Client: The target is a Roadblock/LAMTOR2 domain-containing protein: MPSAPRIQQSSQGPAEQLQTLLTGFRDRVDGVRGVAVADRSGLPVASSFDTRANILTITAMATMAVQSSQRVYQNLALTGPTDIVMVGPDSTVFVSTVAESQLSVIVVLEGFANLGLVRIEVERLSRELSEVLGL

The starting minibinder is: MLILKWVDDYSDEIKEVAEELAEEVESNPDMDFGLENGTDEDGDLFFIFAWKEDGEVKYSVFKAEN

Predicted starting complex, target first:
Amino acid sequence: MPSAPRIQQSSQGPAEQLQTLLTGFRDRVDGVRGVAVADRSGLPVASSFDTRANILTITAMATMAVQSSQRVYQNLALTGPTDIVMVGPDSTVFVSTVAESQLSVIVVLEGFANLGLVRIEVERLSRELSEVLGL
Amino acid sequence: MLILKWVDDYSDEIKEVAEELAEEVESNPDMDFGLENGTDEDGDLFFIFAWKEDGEVKYSVFKAEN
Repeated sequence: MPSAPRIQQSSQGPAEQLQTLLTGFRDRVDGVRGVAVADRSGLPVASSFDTRANILTITAMATMAVQSSQRVYQNLALTGPTDIVMVGPDSTVFVSTVAESQLSVIVVLEGFANLGLVRIEVERLSRELSEVLGL
Repeated sequence: MLILKWVDDYSDEIKEVAEELAEEVESNPDMDFGLENGTDEDGDLFFIFAWKEDGEVKYSVFKAEN
């Protein structure tokens, strides 16, 4: 009677699937210090950073920046914005609203980033997130 | 797309907005961060962020680019 060992696979949940997507994004985009996904309230849904620092603050401030800028644009009778780039002295933060503004993607980049590639890859990540989350 | 560039020099008006925001964040234990916007006399738009870090309140000022 064969008693081959059985390797019990752990259940895959949305959190593990999201981490896989963020790792893939970072593998395809050079110079990423971290990436986070936030809900409409600015609370982190998933994140992947080189060092653990201020993830909640980053996602909340990015979400507030989007909301504040949209209110300013509305007051000027303008549409937008859906993407924000914050250029610091040694880093750049790219924020994009995705999935019909249900989520925000926040990318923290080193130095002088390739924003064209970042935008393309965030669009890919957005579609992947929508699939995993049923959005 | 909105571009916000960090600046280390800005008018006294914008500095006052930033310092008032930082004081609000510091004095409010339920407030971990804050954001304000402001316009200087030249009509330039600024976004100001304040947050708590290592028991201190810090702020940064960004100028909006058209």

Consultant: All structures and binding outcomes here are computed predictions, not measurements.

Client: The first mutant is L4I/F49V. Binder L4 touches target I84 and M86 and forms backbone hydrogen bonds with V85 and V87. Binder F49 rests against target M61, A65 and M86.

Consultant: Predicted affinity falls sharply. I4 keeps the backbone bonds but loses target I84, while V49 only grazes target M61. Both edits seem to loosen hydrophobic packing, so neither takes the blame alone.

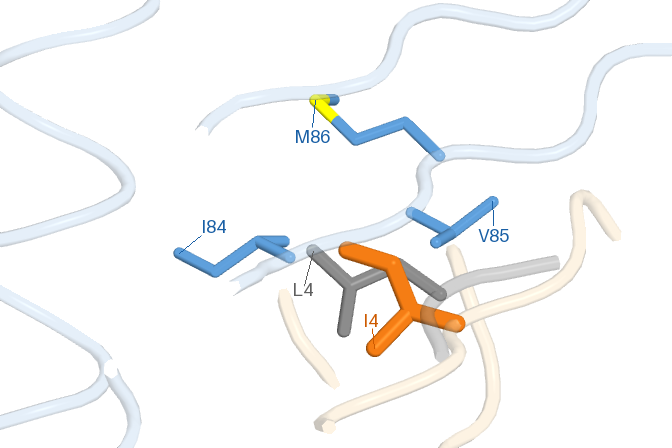
L4I beside target I84, V85 and M86, with the old side chain gray, the new one orange and target residues blue. These views use one predicted model apiece and draw its polar contacts as dashes; the discussion ignores those that don't recur across predictions.

Client: What about L4P, where the binder's first strand pairs with target V85 and V87?

Consultant: It ranks far lower than the start, with no reliable placement on the target. Proline lacks a backbone NH and probably disrupts the strand pairing.

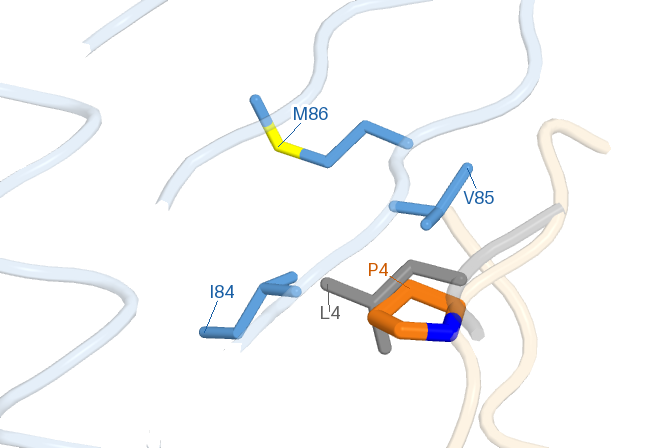
L4P overlaid on the earlier pose, near target I84, V85 and M86.

Client: And L4Q, replacing the leucine against target I84 and M86?

Consultant: This is expected to reduce affinity greatly, and the binding geometry is uncertain. Glutamine can pair as a strand, but its polar amide likely suits these greasy neighbours poorly.

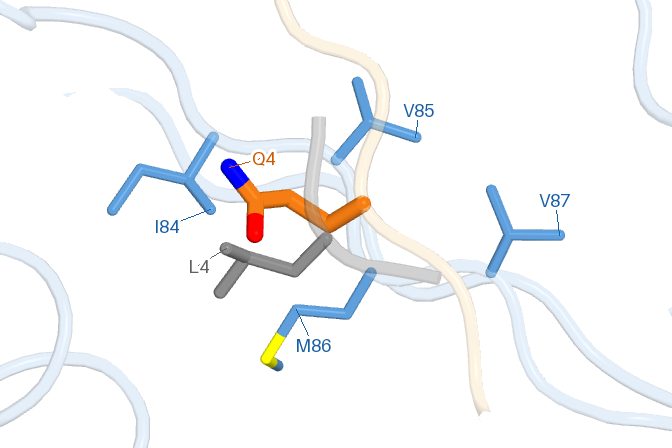
L4Q overlaid on the earlier pose, near target I84, V85, M86 and V87.

Client: L45, in the binder's third strand, just brushes target V72. What does L45M do?

Consultant: Predicted affinity is essentially unchanged. Methionine sits more fully against V72, to no evident benefit, so the start remains the best design so far.

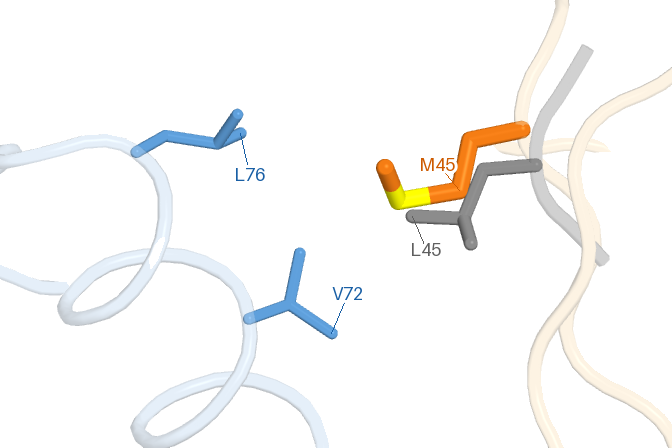
L45M near target V72 and L76.

Client: On that strand, F49Y adds a hydroxyl to the ring touching target M61, A65 and M86.

Consultant: The modelled interface deteriorates badly. Tyrosine hydrogen-bonds to the backbone of target M61 but loses A65. Fitting a hydroxyl into this nonpolar patch may cost more than the bond returns.

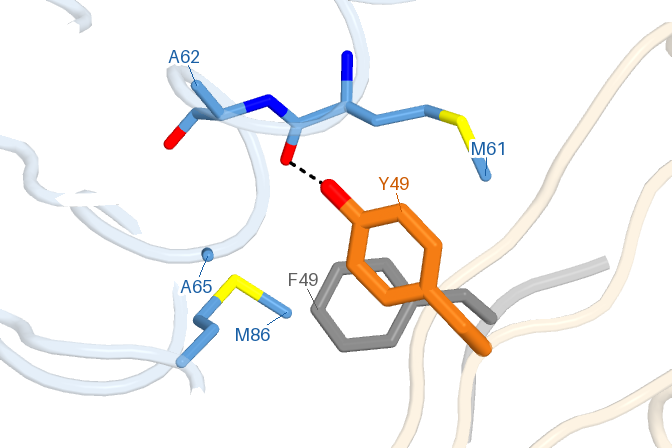
F49Y among target M61, A62, A65 and M86.

Client: How about F62W in the fourth strand, where phenylalanine contacts target M86?

Consultant: It ranks higher and is carried forward. Tryptophan keeps target M86 and extends to V87 and G88. That broader coverage plausibly outweighs the contacts lost between binder W6 and target G88, and binder F33 and target M64.

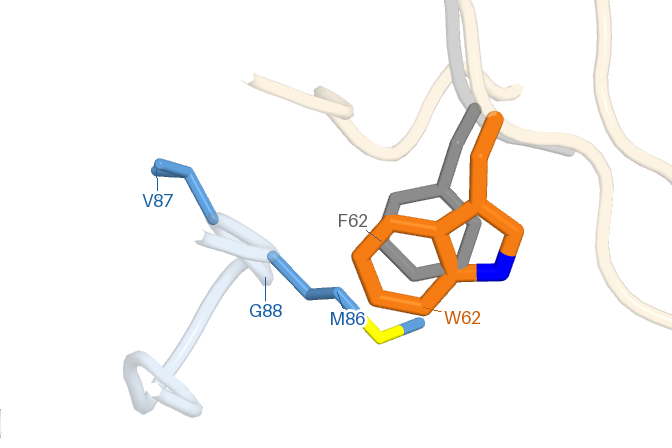
F62W beside target M86, V87 and G88.

Client: Next is W6Y/L35H. Binder W6 touches target P89 and pairs with V87's backbone. Binder L35, in the second strand, meets target helix residues M64, A65 and S68.

Consultant: Predicted affinity rises, and both edits join F62W in the best design so far. Y6 adds contact with target G88, while H35 gives up A65 but hydrogen-bonds to S68. Nearby, binder F49 trades target M86 for M64, and binder F47 gains target A65. A polar partner may suit the serine, though this mutant cannot separate the edits.

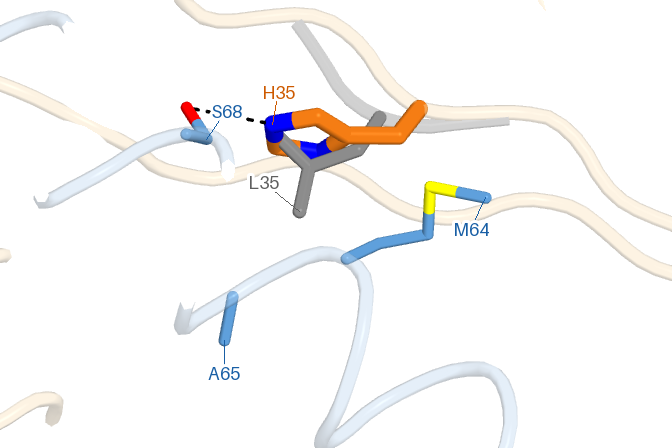
L35H near target M64, A65 and S68.

Client: Binder F49 now lies against target M61, M64 and A65. What happens with F49M?

Consultant: It ranks about level, so F49 stays. Methionine keeps those contacts and adds target M86, suggesting that a flexible hydrophobe can replace the ring. Binder H35 gains a hydrogen bond to target Q67, while binder H35 and N37 lose theirs to S68.

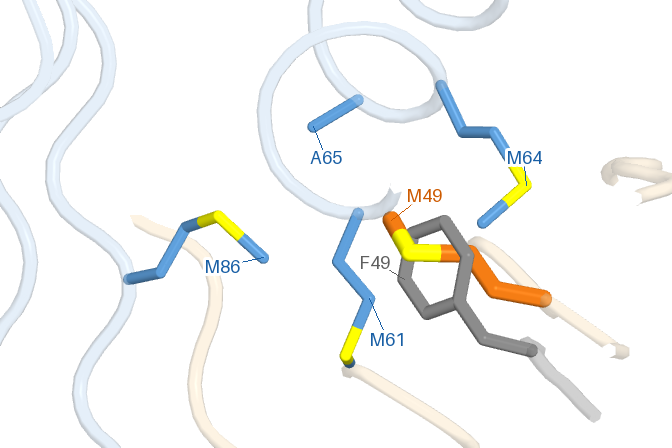
F49M among target M61, M64, A65 and M86.

Client: How does L4Q fare in this background, with leucine still against target I84 and M86?

Consultant: Again it is predicted to weaken binding severely, and no dependable pose emerges. The position apparently still needs a nonpolar side chain.

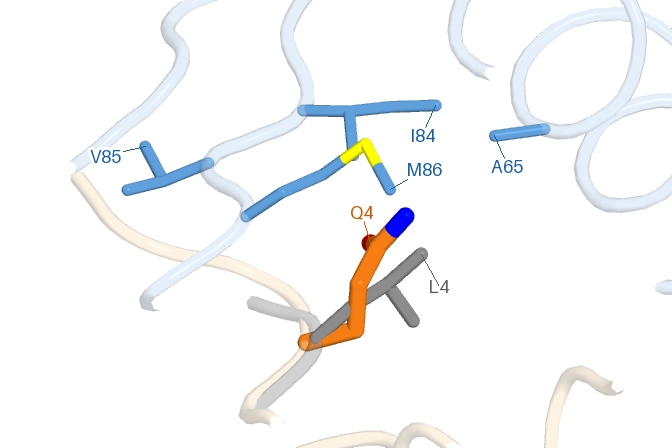
L4Q overlaid on the earlier pose, near target A65, I84, V85 and M86.

Client: And I3L/F49Y? Binder I3 skims target V85 and V87, while F49 meets target M61, M64 and A65.

Consultant: The pair ranks far lower and cannot be placed with confidence. F49Y was damaging alone earlier, making it the likelier cause, but I3L's share is unknown.

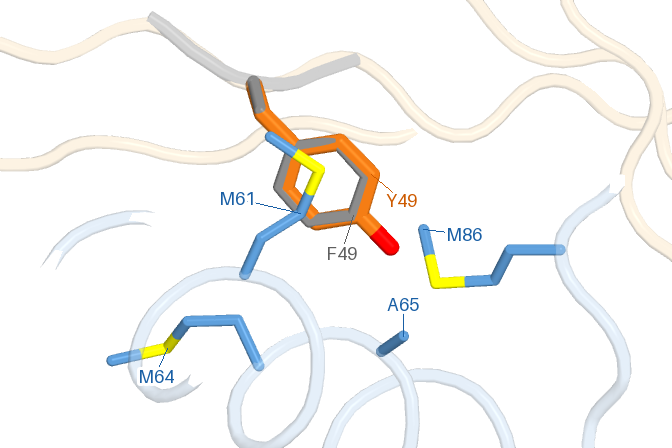
F49Y overlaid on the earlier pose, near target M61, M64, A65 and M86.

Client: What about L4S, at the leucine touching target I84 and M86?

Consultant: Predicted affinity drops steeply, with no trustworthy pose to inspect. Small, polar serine probably leaves that hydrophobic surface uncovered.

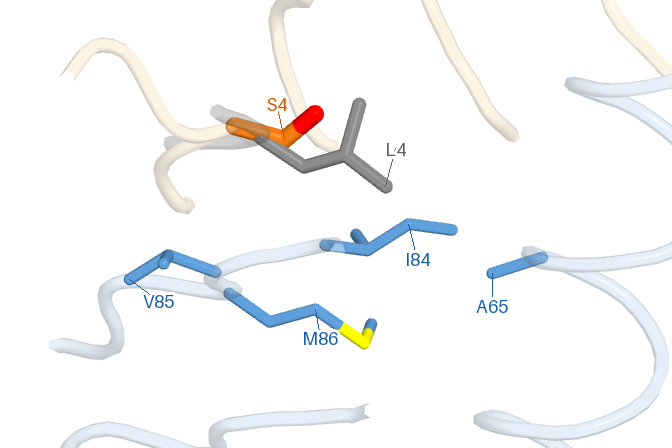
L4S overlaid on the earlier pose, near target A65, I84, V85 and M86.

Client: N37, in the binder's second strand, hydrogen-bonds to target S68. What does N37A do?

Consultant: It is expected to reduce affinity substantially. Alanine hardly reaches target S68 and V72, and binder H35 also loses its bond to S68. Leaving the serine without these partners is a likely cost.

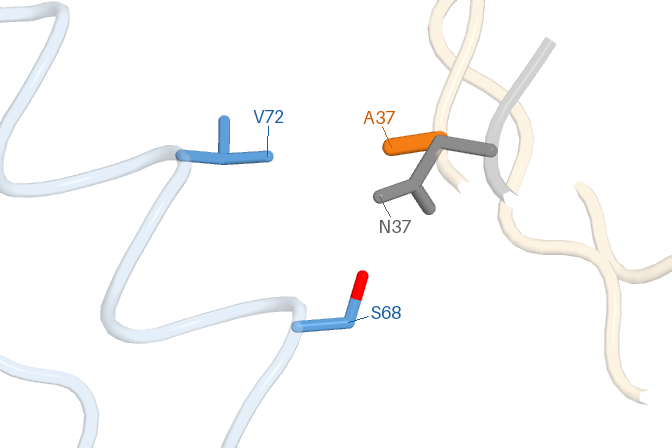
N37A near target S68 and V72.

Client: Consider L2Y/E53L. Binder L2 nestles against target P81 and I84 and pairs with the backbone of D83 and V85. Binder E53, in the third strand, grazes target N54.

Consultant: This mutant ranks far lower, and its pose is unresolved. Tyrosine may be too bulky beside the paired strands, although E53L could also contribute.

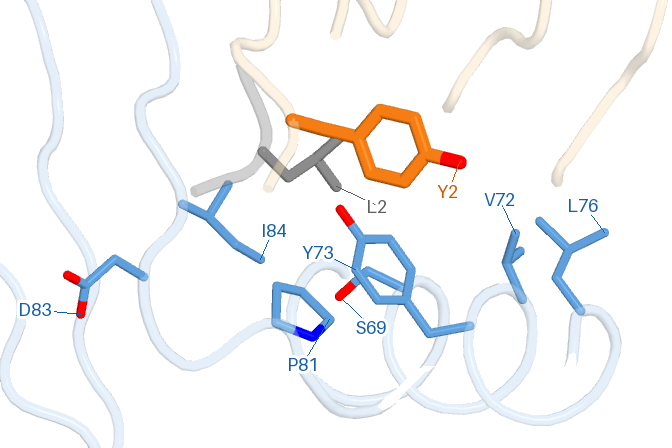
L2Y overlaid on the earlier pose, with target residues including Y73, P81, D83 and I84.

Client: And F47M? This third-strand ring touches target A65, S68 and S69.

Consultant: The modelled interface deteriorates markedly. Methionine retains the serines but loses A65, and binder L2 loses target I84. The ring may both fill space against the helix and support neighbouring packing.

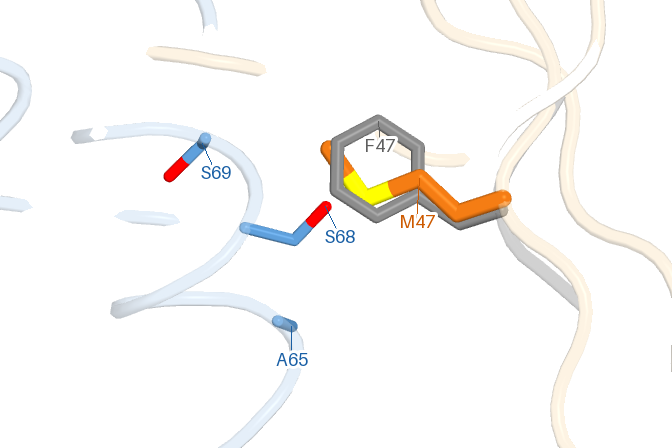
F47M beside target A65, S68 and S69.

Client: F33I/F47M combines that edit with one in the second strand, where F33 contacts target A60, M61 and M64.

Consultant: Predicted affinity falls far below that of the best design so far. I33 keeps the same partners, while M47 again misses target A65. F47M could explain the loss by itself, leaving F33I's effect unclear.

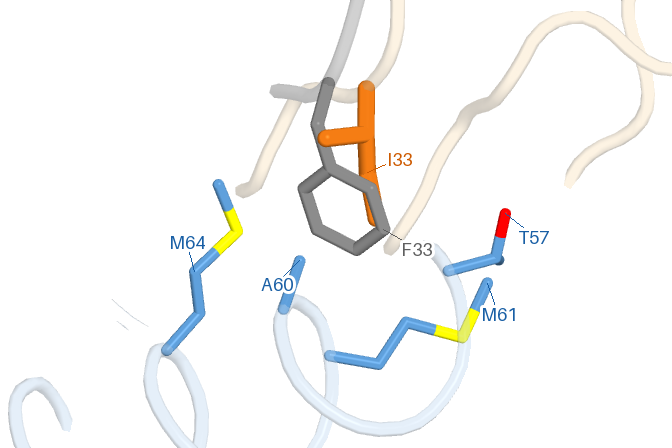
F33I near target T57, A60, M61 and M64.

Client: What about the reversal Y6W? Binder Y6 touches target G88 and P89 and bonds to V87's backbone.

Consultant: The ranking hardly moves, so Y6 stays. Tryptophan makes the same contacts, which suggests that L35H supplied most of the earlier joint gain.

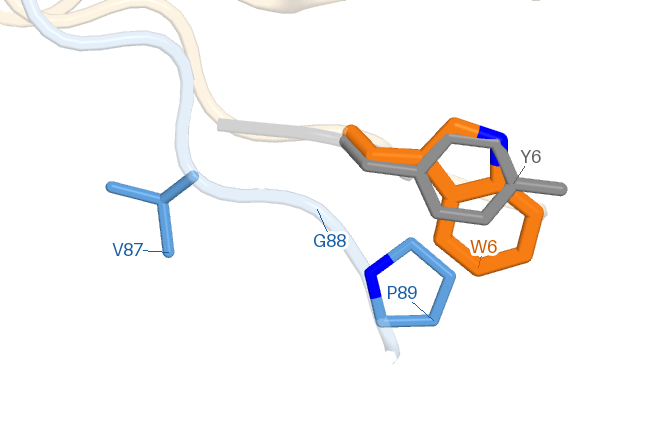
Y6W beside target V87, G88 and P89.

Client: And N37E, replacing the asparagine bonded to target S68?

Consultant: It is predicted to strengthen binding and is kept. Glutamate preserves that hydrogen bond, lies against target S68, R71 and V72, and forms a salt bridge with R71. Its length and negative charge likely explain the gain. Binder F47 loses target A65 here too, so that contact alone probably doesn't explain F47M's result.

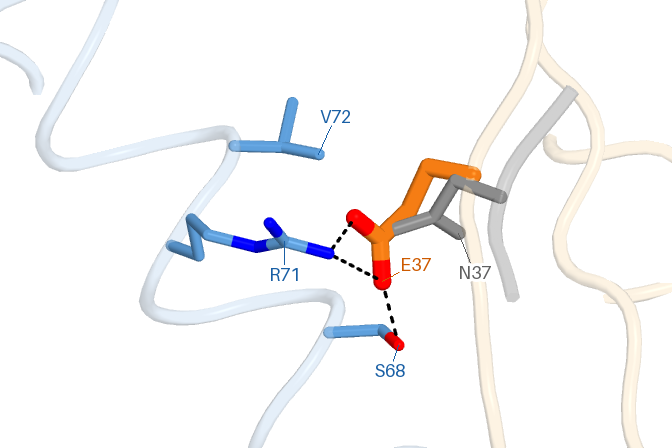
N37E near target S68, R71 and V72.

Client: Which design is best overall?

Consultant: The one carrying W6Y/L35H/N37E/F62W, which ranks far higher than the start and has a confidently modelled interface: MLILKYVDDYSDEIKEVAEELAEEVESNPDMDFGHEEGTDEDGDLFFIFAWKEDGEVKYSVWKAEN

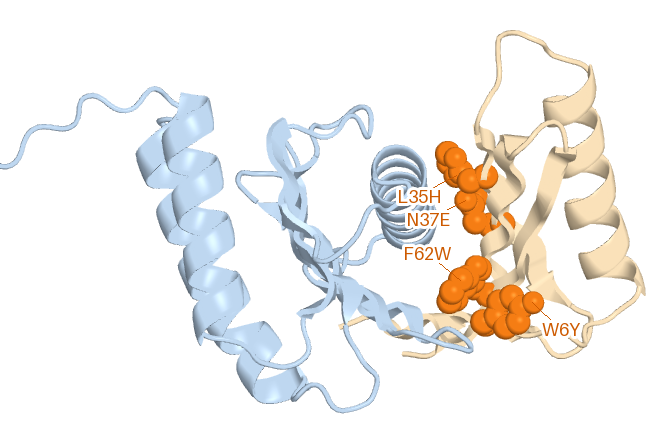
The final complex, with the target pale blue, the binder pale orange and side chains that differ from the start as orange spheres.

Client: What does this target want from a binder?

Consultant: The predictions favor a first strand paired with the backbone of target D83, V85 and V87, with leucines at binder positions 2 and 4 covering target P81, I84 and M86. Tyrosine or tryptophan serves at binder position 6, and tryptophan at 62 spans target M86 to G88.

Against the target helix, they favor phenylalanine at binder position 47 and a sizeable nonpolar residue, phenylalanine or methionine, at 49. Toward target Q67, S68 and R71, the preference turns polar: histidine at binder position 35, and glutamate at 37 to engage both serine and arginine.

In the binder, they argue against proline or polar residues at 4, tyrosine at 49, methionine at 47 and alanine at 37. L2Y, L4I and F49V are also suspect, though each appears only alongside another edit.